An arginine offers a binder several things at once: a positive charge, hydrogen-bond donors and a long, greasy stem. The site considered here, on a HEPN domain-containing protein from Pseudomonadota, has a loop rich in arginine and acidic residues, flanked by helices with small nonpolar patches. An antibody Fv must satisfy these polar groups while fitting closely enough to repay the cost of displacing their water.

Target sequence: MTPALEEAHRLLRLALRDQDTFDLLRPLPKASVAALGFHAQQAIEKALKAVCVRRSMEVRRTHDLAALAHALLEDGVALPVSVDEFRTLNPFAVEYRYDDEIASSMTREDLDGLLSPVLSWAKQQLES

Starting Fv: VH: QVQLQQSAAELARPGASVKMSCKASGYTFTNFEIHWIKQRPGQGLEWIGYIDALNDEIEYNQKFRDKTTLTADKSSSTAYMQLSSLTSEDSAVYYCARFDLFRGELDYWGQGTLVTVSA VL: QAVVTQESALTTSPGETVTLTCRSSTGAVRKGRGMNWVQEKPDHLFTGLIGGTNNRVPGVPARFSGSLIGDKAALTITGAQTEDEAIYFCALVTMLYTVFGGGTKLTVL

Predicted complex (target, then binder):
């Protein structure tokens, strides 16, 4: 396995650990949408980065998932969800999630609806 | 006011270790990365690595991976860098700098910690 | 990993417009997303000026601007002032690494 492929798989493993944490928290009534959103965002960021590394892309360091998604589109990669859908997760990347106005409308189903397809897509991208 | 206050200069012997600090104030510590940069006299800047205290993500420049350990304490809003197995090549000024992941900016820098390694 | 190259020195006069440039060996600057500009003034005083190639750090004077010119990142000082005499570093900040240029010494006479 090449060094780039090894690094891509490392990032994907880390993304899957965040997904596992999300899945453990999701059925718990006391788990906040902010906590679930943080893990969904972290998982998705690592998944996008894994695909970028797999493709030997140099992109800027960012939590902006829309920027990562745009970079992949420019490299000819089809995405599992829209750039605007990736953007909805940006508020969860930092403690900015303490801004009630940004996080109050998303549900755990909305978050899983983004997380599941993105992680499945990333696995497929690394296998091809 | 955003401020990164670094610890005082260090004088050390070859083979020793030093641990320096970078105390952040004026912003939410866990919303930004802390990057560490080395500047030797008369030379440019070398990137050492970063730490993201929110999720404990750390990356090192490969050159420094066996030389440095980055840590952070959220409760005191302080980042730390430890240099081990010191040699004369480690004599430099070391800076911490804040990186804003949404704006893509290395915006605020500490004043630097001078490390001098002599026999 | 990229090598970032800058002019070693430039001279300007108060009131003039001066442009500093920065290019990477990998061409990452052309894709335009990671260049930072940082000012070093005497006694190791570092201040961020520009991030994301063209975003001015809040509080930085409006005379400083960032842009792309061909395959180079550019820092333009419109109406240079004597206090702008400094060393200016560009930095390429990517997902996996950061690389600094060698710095441009700007003299304002």

All structures and binding effects described here come from computation, and none is an experimental result. Antibody residues carry HC or LC for the heavy or light chain and are numbered sequentially along each chain; residues without a prefix belong to the target. Each variant is built on and compared with the reference, the best design up to that point.

## Variant 1: HC F102S

HC F102S is predicted to be harmful. In the reference, this CDR-H3 phenylalanine rests against H63, D64, N90, A93 and V94. With serine, the complex cannot be modelled reliably, so its new contacts are unknown. A small hydroxyl side chain probably leaves bare much of the surface that the ring covers.

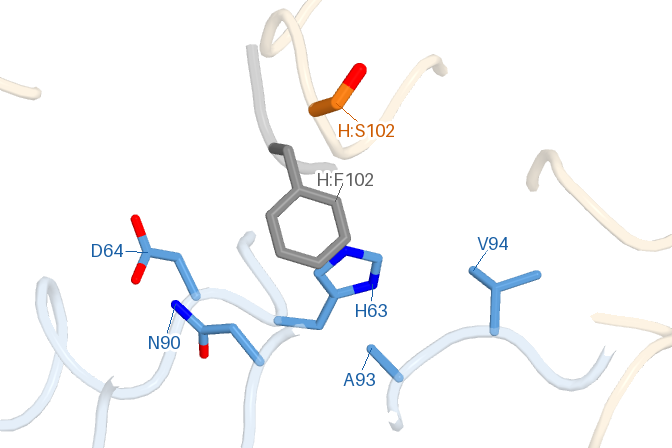
HC F102S near H63, D64, N90, A93 and V94, with the old side chain in gray, the new one in orange and target residues in blue. Only one of the repeated predictions is pictured each time, with dashes for its possible hydrogen bonds; the text counts only contacts that most of the models share.

## Variant 2: LC T26H + L96M

The pair LC T26H + L96M is inferior by the score. LC T26, in CDR-L1, lies against E58 and hydrogen-bonds to it, while LC L96, in CDR-L3, only grazes E7 and V53. Histidine might not reproduce the threonine's bonding geometry, but the variant's placement is uncertain and neither substitution can be blamed individually.

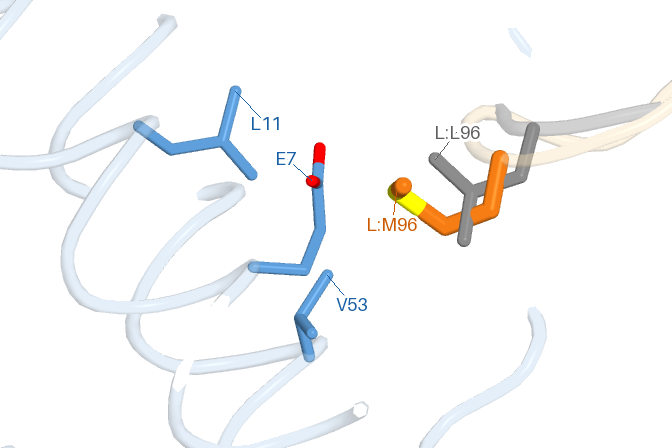
LC L96M with target residues E7, L11 and V53.

## Variant 3: HC L54G

HC L54G is predicted to be harmless, scoring about level with the reference, which is kept. The CDR-H2 leucine leans on F38, whereas glycine merely brushes R97. Elsewhere, HC D52 gains a salt bridge to R97, and HC T30 meets Y98 and bonds to R97 through its backbone. These additions may offset the lost hydrophobic contact.

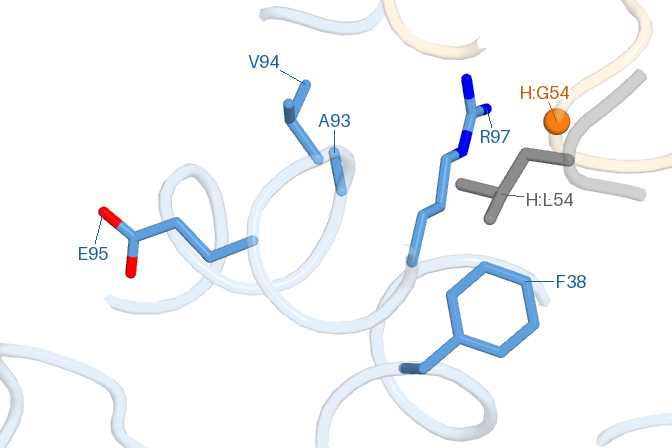
HC L54G with F38, A93, V94, E95 and R97.

## Variant 4: HC D52N + G104L

With HC D52N + G104L, the antibody is predicted to bind more weakly. Both original residues make only marginal contact, HC D52 in CDR-H2 with H63 and HC G104 in CDR-H3 with R60. No dependable arrangement emerges for the variant. Removing a charge or crowding a glycine position could each be responsible, and the contacts do not distinguish them.

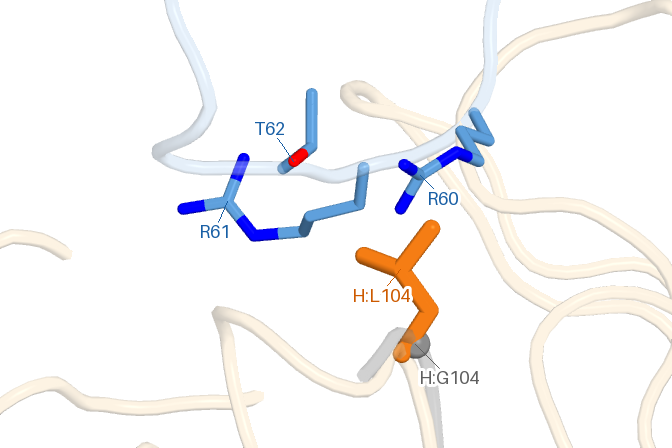
HC G104L near R60, R61 and T62, with the variant superimposed on the earlier design's pose.

## Variant 5: LC G34R

LC G34R is inferior by the score. This CDR-L1 glycine sits just within reach of R60, and the arginine version gives no trustworthy model of the complex. There may be little room for a long side chain, or the loop may rely on glycine's backbone freedom. Placing another positive charge near R60 could add to the cost.

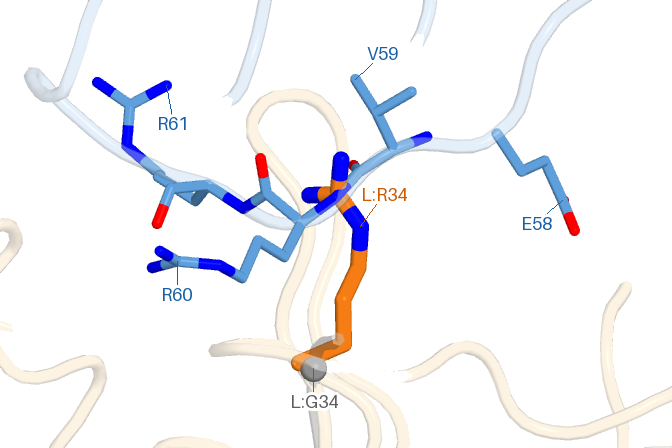
LC G34R beside E58, V59, R60 and R61, with the variant overlaid on the earlier design's pose.

## Variant 6: HC F102L + LC Y97Q

Weaker binding is predicted for HC F102L + LC Y97Q. The pair removes both the ring lying between H63 and V94 and the CDR-L3 tyrosine that hydrogen-bonds to E58. Leucine remains hydrophobic and glutamine can still donate hydrogen bonds, but neither has its predecessor's shape. The binding geometry is left unresolved, as is each substitution's share of the loss.

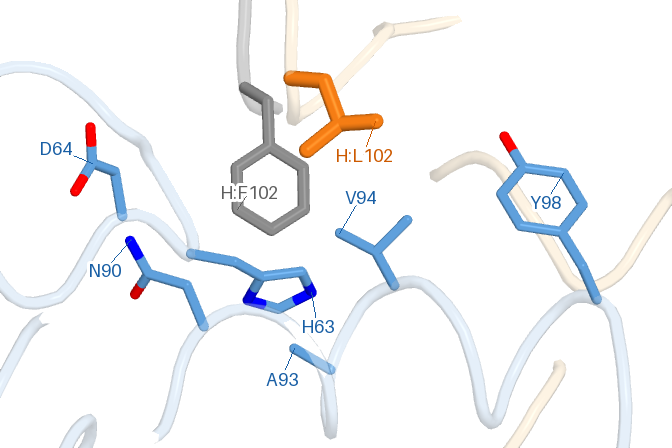
HC F102L with H63, D64, N90, A93, V94 and Y98.

## Variant 7: LC M95W

LC M95W is predicted to be harmful. The CDR-L3 methionine nestles against K49, C52 and V59, while its backbone hydrogen-bonds to V59 and R61. The tryptophan variant cannot be positioned with confidence. A rigid indole may be too bulky for a space that suits a slender, flexible chain, and could displace those backbone bonds.

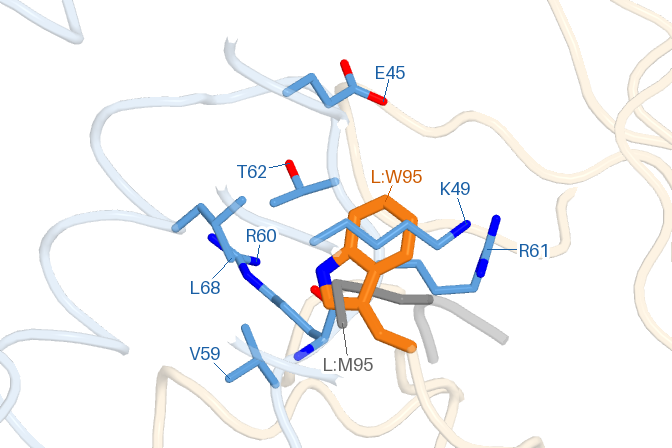
LC M95W among E45, K49, V59, R60, R61, T62 and L68.

## Variant 8: LC R33W

LC R33W is predicted to bind much more tightly and becomes the reference. The CDR-L1 arginine has only a glancing contact with R60, a residue of like charge. Tryptophan instead lies against E58 and hydrogen-bonds to its backbone. The gain plausibly comes from exchanging an unproductive charge for a broad ring with its own hydrogen-bond donor.

The rest of the interface adjusts. The HC F102 backbone bonds to R60, and LC Y97 takes over from LC T26 in packing against E58. Meanwhile, R61 loses its salt bridge to HC E57 and its close packing with HC E33.

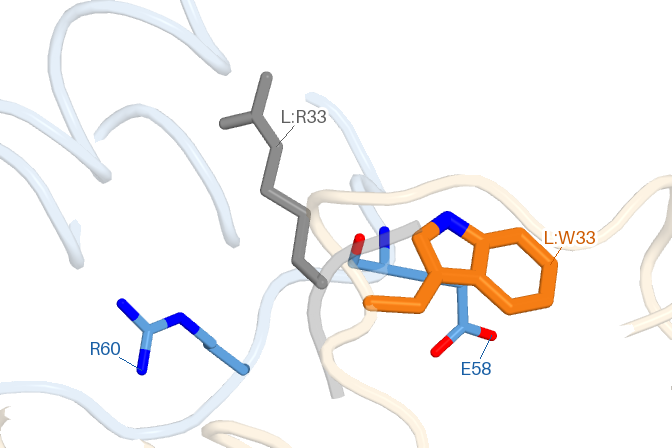
LC R33W with E58 and R60, the old binder being superimposed on the new pose.

## Variant 9: HC L101G + LC G32S

HC L101G + LC G32S is superior by the score, and both substitutions are carried forward. At HC 101 in CDR-H3, glycine gives up the leucine's contacts with R61, T62 and H63 but keeps the backbone bonds to T62 and H63. At LC 32 in CDR-L1, serine preserves a backbone bond with R60 and adds a hydrogen bond to E74.

R61 recovers its packing with HC E33 and its salt bridge to HC E57, although LC T26 loses its bond to E58. Extra room around R61 or the new polar contact might explain the improvement; the two substitutions are not tested separately.

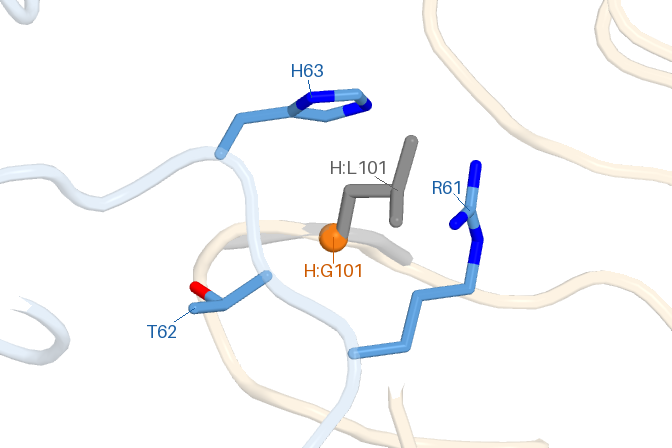
HC L101G beside R61, T62 and H63.

## Variant 10: HC F102V

HC F102V is predicted to be very harmful. Valine only skims R60, T62, H63 and D64, losing the phenylalanine's reach to N90, A93 and V94 and the backbone bond to R60. Contacts of HC T30 with E95 and HC N31 with V94 also disappear, and LC Y97 loosens against E58. A new contact between LC L96 and E7 does not compensate. Valine seems too short to span this patch.

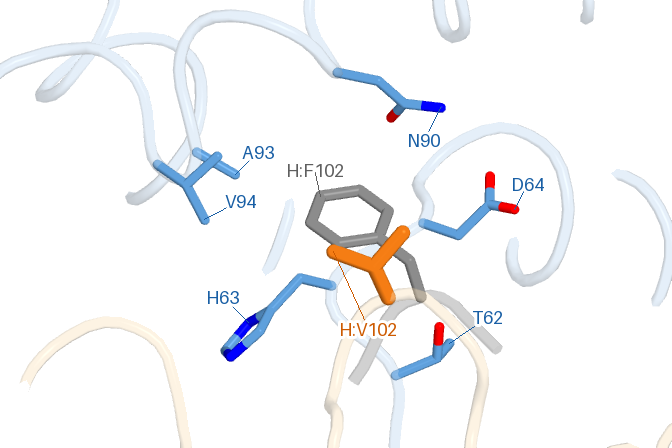
HC F102V with T62, H63, D64, N90, A93 and V94.

## Variant 11: LC G34E

Far weaker binding is predicted for LC G34E. Where glycine hardly meets R60, glutamate lies along it and forms a salt bridge, while LC Y97 loses its packing against E58. These contacts do not readily account for so large a drop. Since arginine also fares poorly here, the likelier issue is space or backbone conformation, whatever the charge.

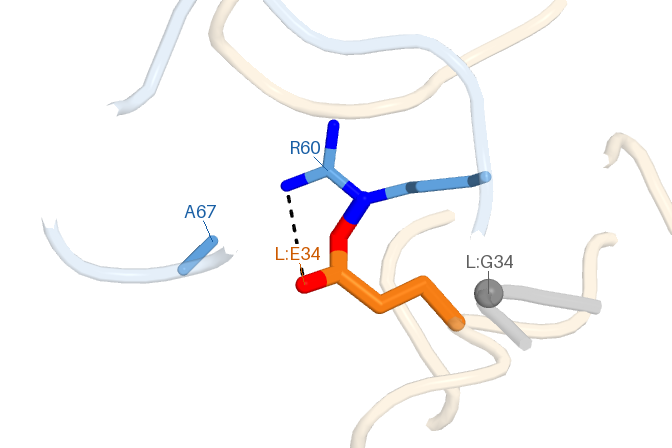
LC G34E with R60 and A67.

## Variant 12: LC Y97F

LC Y97F is inferior by the score. Removing the hydroxyl eliminates the hydrogen bond to E58, and the remaining ring keeps only a faint contact. LC T26 resumes bonding to and packing against E58, evidently without making up the difference. This position appears to need a donor held at tyrosine's reach, which would also fit the earlier result for the pair containing glutamine.

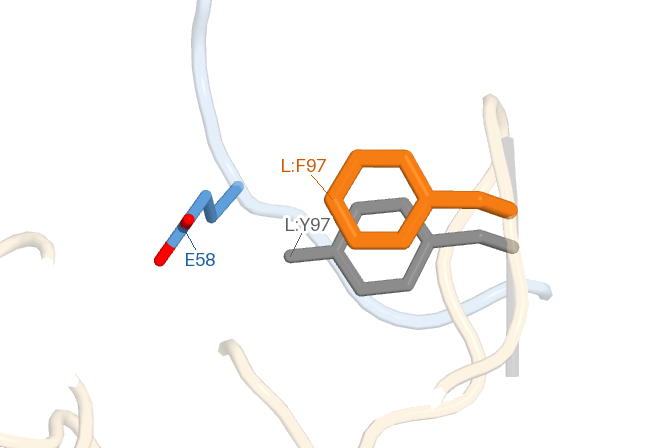
LC Y97F next to E58.

## Variant 13: LC S32W + V93E

LC S32W + V93E is predicted to bind more weakly. Tryptophan trades the serine's hydrogen bond to E74 for contact with V59, A71 and E74, retaining the backbone bond with R60. In CDR-L3, glutamate replaces the valine's backbone-to-backbone bond with R61 by a side-chain bond to that backbone, along with packing and a salt bridge.

LC M95 and LC L96 gain contacts with V53 and E7, respectively, but HC F102 loses its bond to R60 and LC Y97 its packing against E58. The added bulk and charge may disturb the existing fit, though neither substitution is isolated.

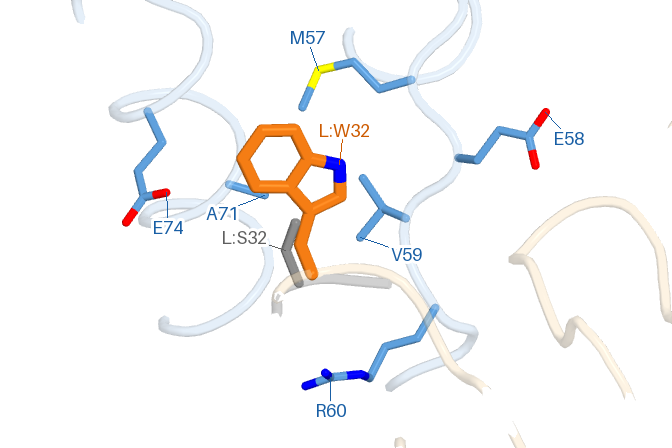
LC S32W with M57, E58, V59, R60, A71 and E74.

## Variant 14: HC F102I

By the score, HC F102I is greatly inferior. Isoleucine still meets H63 and V94 but loses D64, N90, A93 and the backbone bond to R60. HC T30 and HC N31 surrender their contacts around V94 and E95, and new heavy-chain contacts with R97 and Y98 do not make up for the losses. Taken with the other replacements here, this suggests that hydrophobicity is insufficient without the ring's size and flat shape.

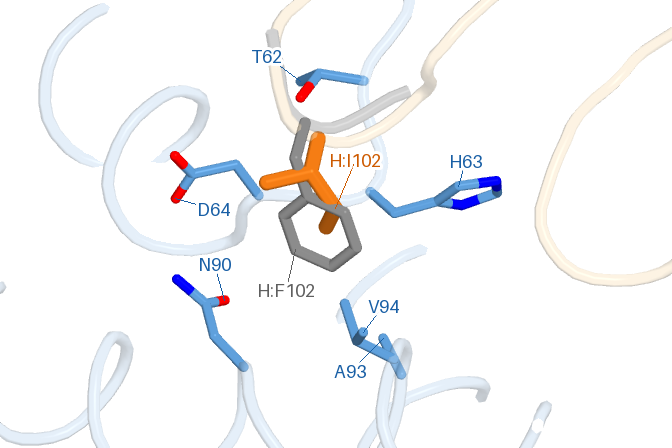
HC F102I with T62, H63, D64, N90, A93 and V94.

## Variant 15: HC N55R

HC N55R is predicted to be helpful and becomes the reference. The CDR-H2 asparagine hydrogen-bonds only to Q42. Arginine keeps that bond, adds others to H63 and the A93 backbone, and lies against F38, Q42 and H63. Its length and multiple donors seem well suited to these largely uncharged partners. HC L54 also gains contact with V94 and E95, and HC E59 no longer sits close to the like-charged E7.

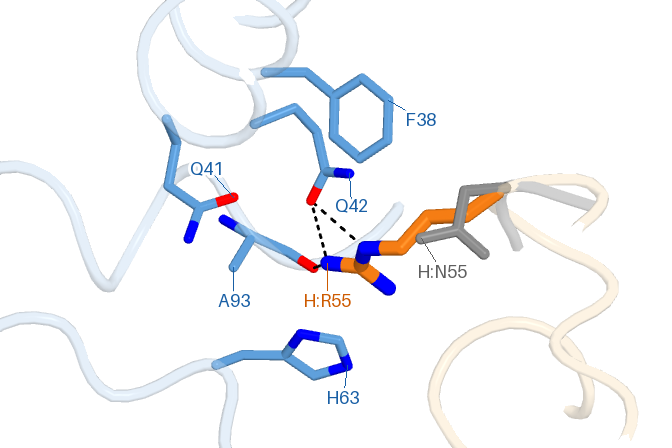
HC N55R among F38, Q41, Q42, H63 and A93.

## What the target wants

The best design overall combines HC N55R + L101G with LC G32S + R33W. It is predicted to bind far more tightly than the starting antibody, and its interface is modelled with confidence.

Final Fv: VH: QVQLQQSAAELARPGASVKMSCKASGYTFTNFEIHWIKQRPGQGLEWIGYIDALRDEIEYNQKFRDKTTLTADKSSSTAYMQLSSLTSEDSAVYYCARFDGFRGELDYWGQGTLVTVSA VL: QAVVTQESALTTSPGETVTLTCRSSTGAVRKSWGMNWVQEKPDHLFTGLIGGTNNRVPGVPARFSGSLIGDKAALTITGAQTEDEAIYFCALVTMLYTVFGGGTKLTVL

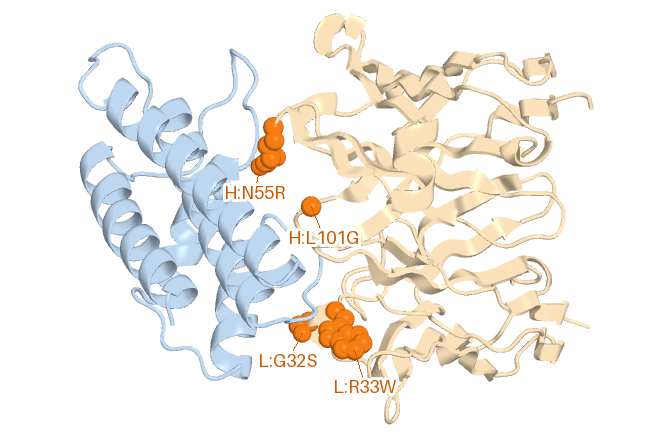
The whole final complex, with the target in pale blue, the binder in pale orange and side chains that differ from the start as orange spheres.

The predictions favor a binder that follows the backbone of the loop from E58 to H63, using main-chain hydrogen bonds from LC S32, LC V93, LC M95, HC G101 and HC F102. Glycine suffices at HC 101, and the LC S32 bond to E74 is absent from the final model, so its importance is uncertain. R61 is held by the acids HC E33 and HC E57 and the rings of HC Y50 and HC F99, while HC E59 pairs with R10.

Around that core, the models prefer phenylalanine at HC 102 against H63, D64, N90 and A93, and aromatic hydrogen-bond donors at LC 33 and LC 97 for E58. They also favor flexible methionine at LC 95 and a long, donor-rich arginine at HC 55. HC 54 appears more forgiving.

The changes to avoid, on these predictions, are shrinking HC F102, removing the LC Y97 hydroxyl, enlarging LC M95 to tryptophan and putting long charged side chains at LC G34. An extra salt bridge to R60 or R61 does not guarantee a better design when the surrounding fit suffers.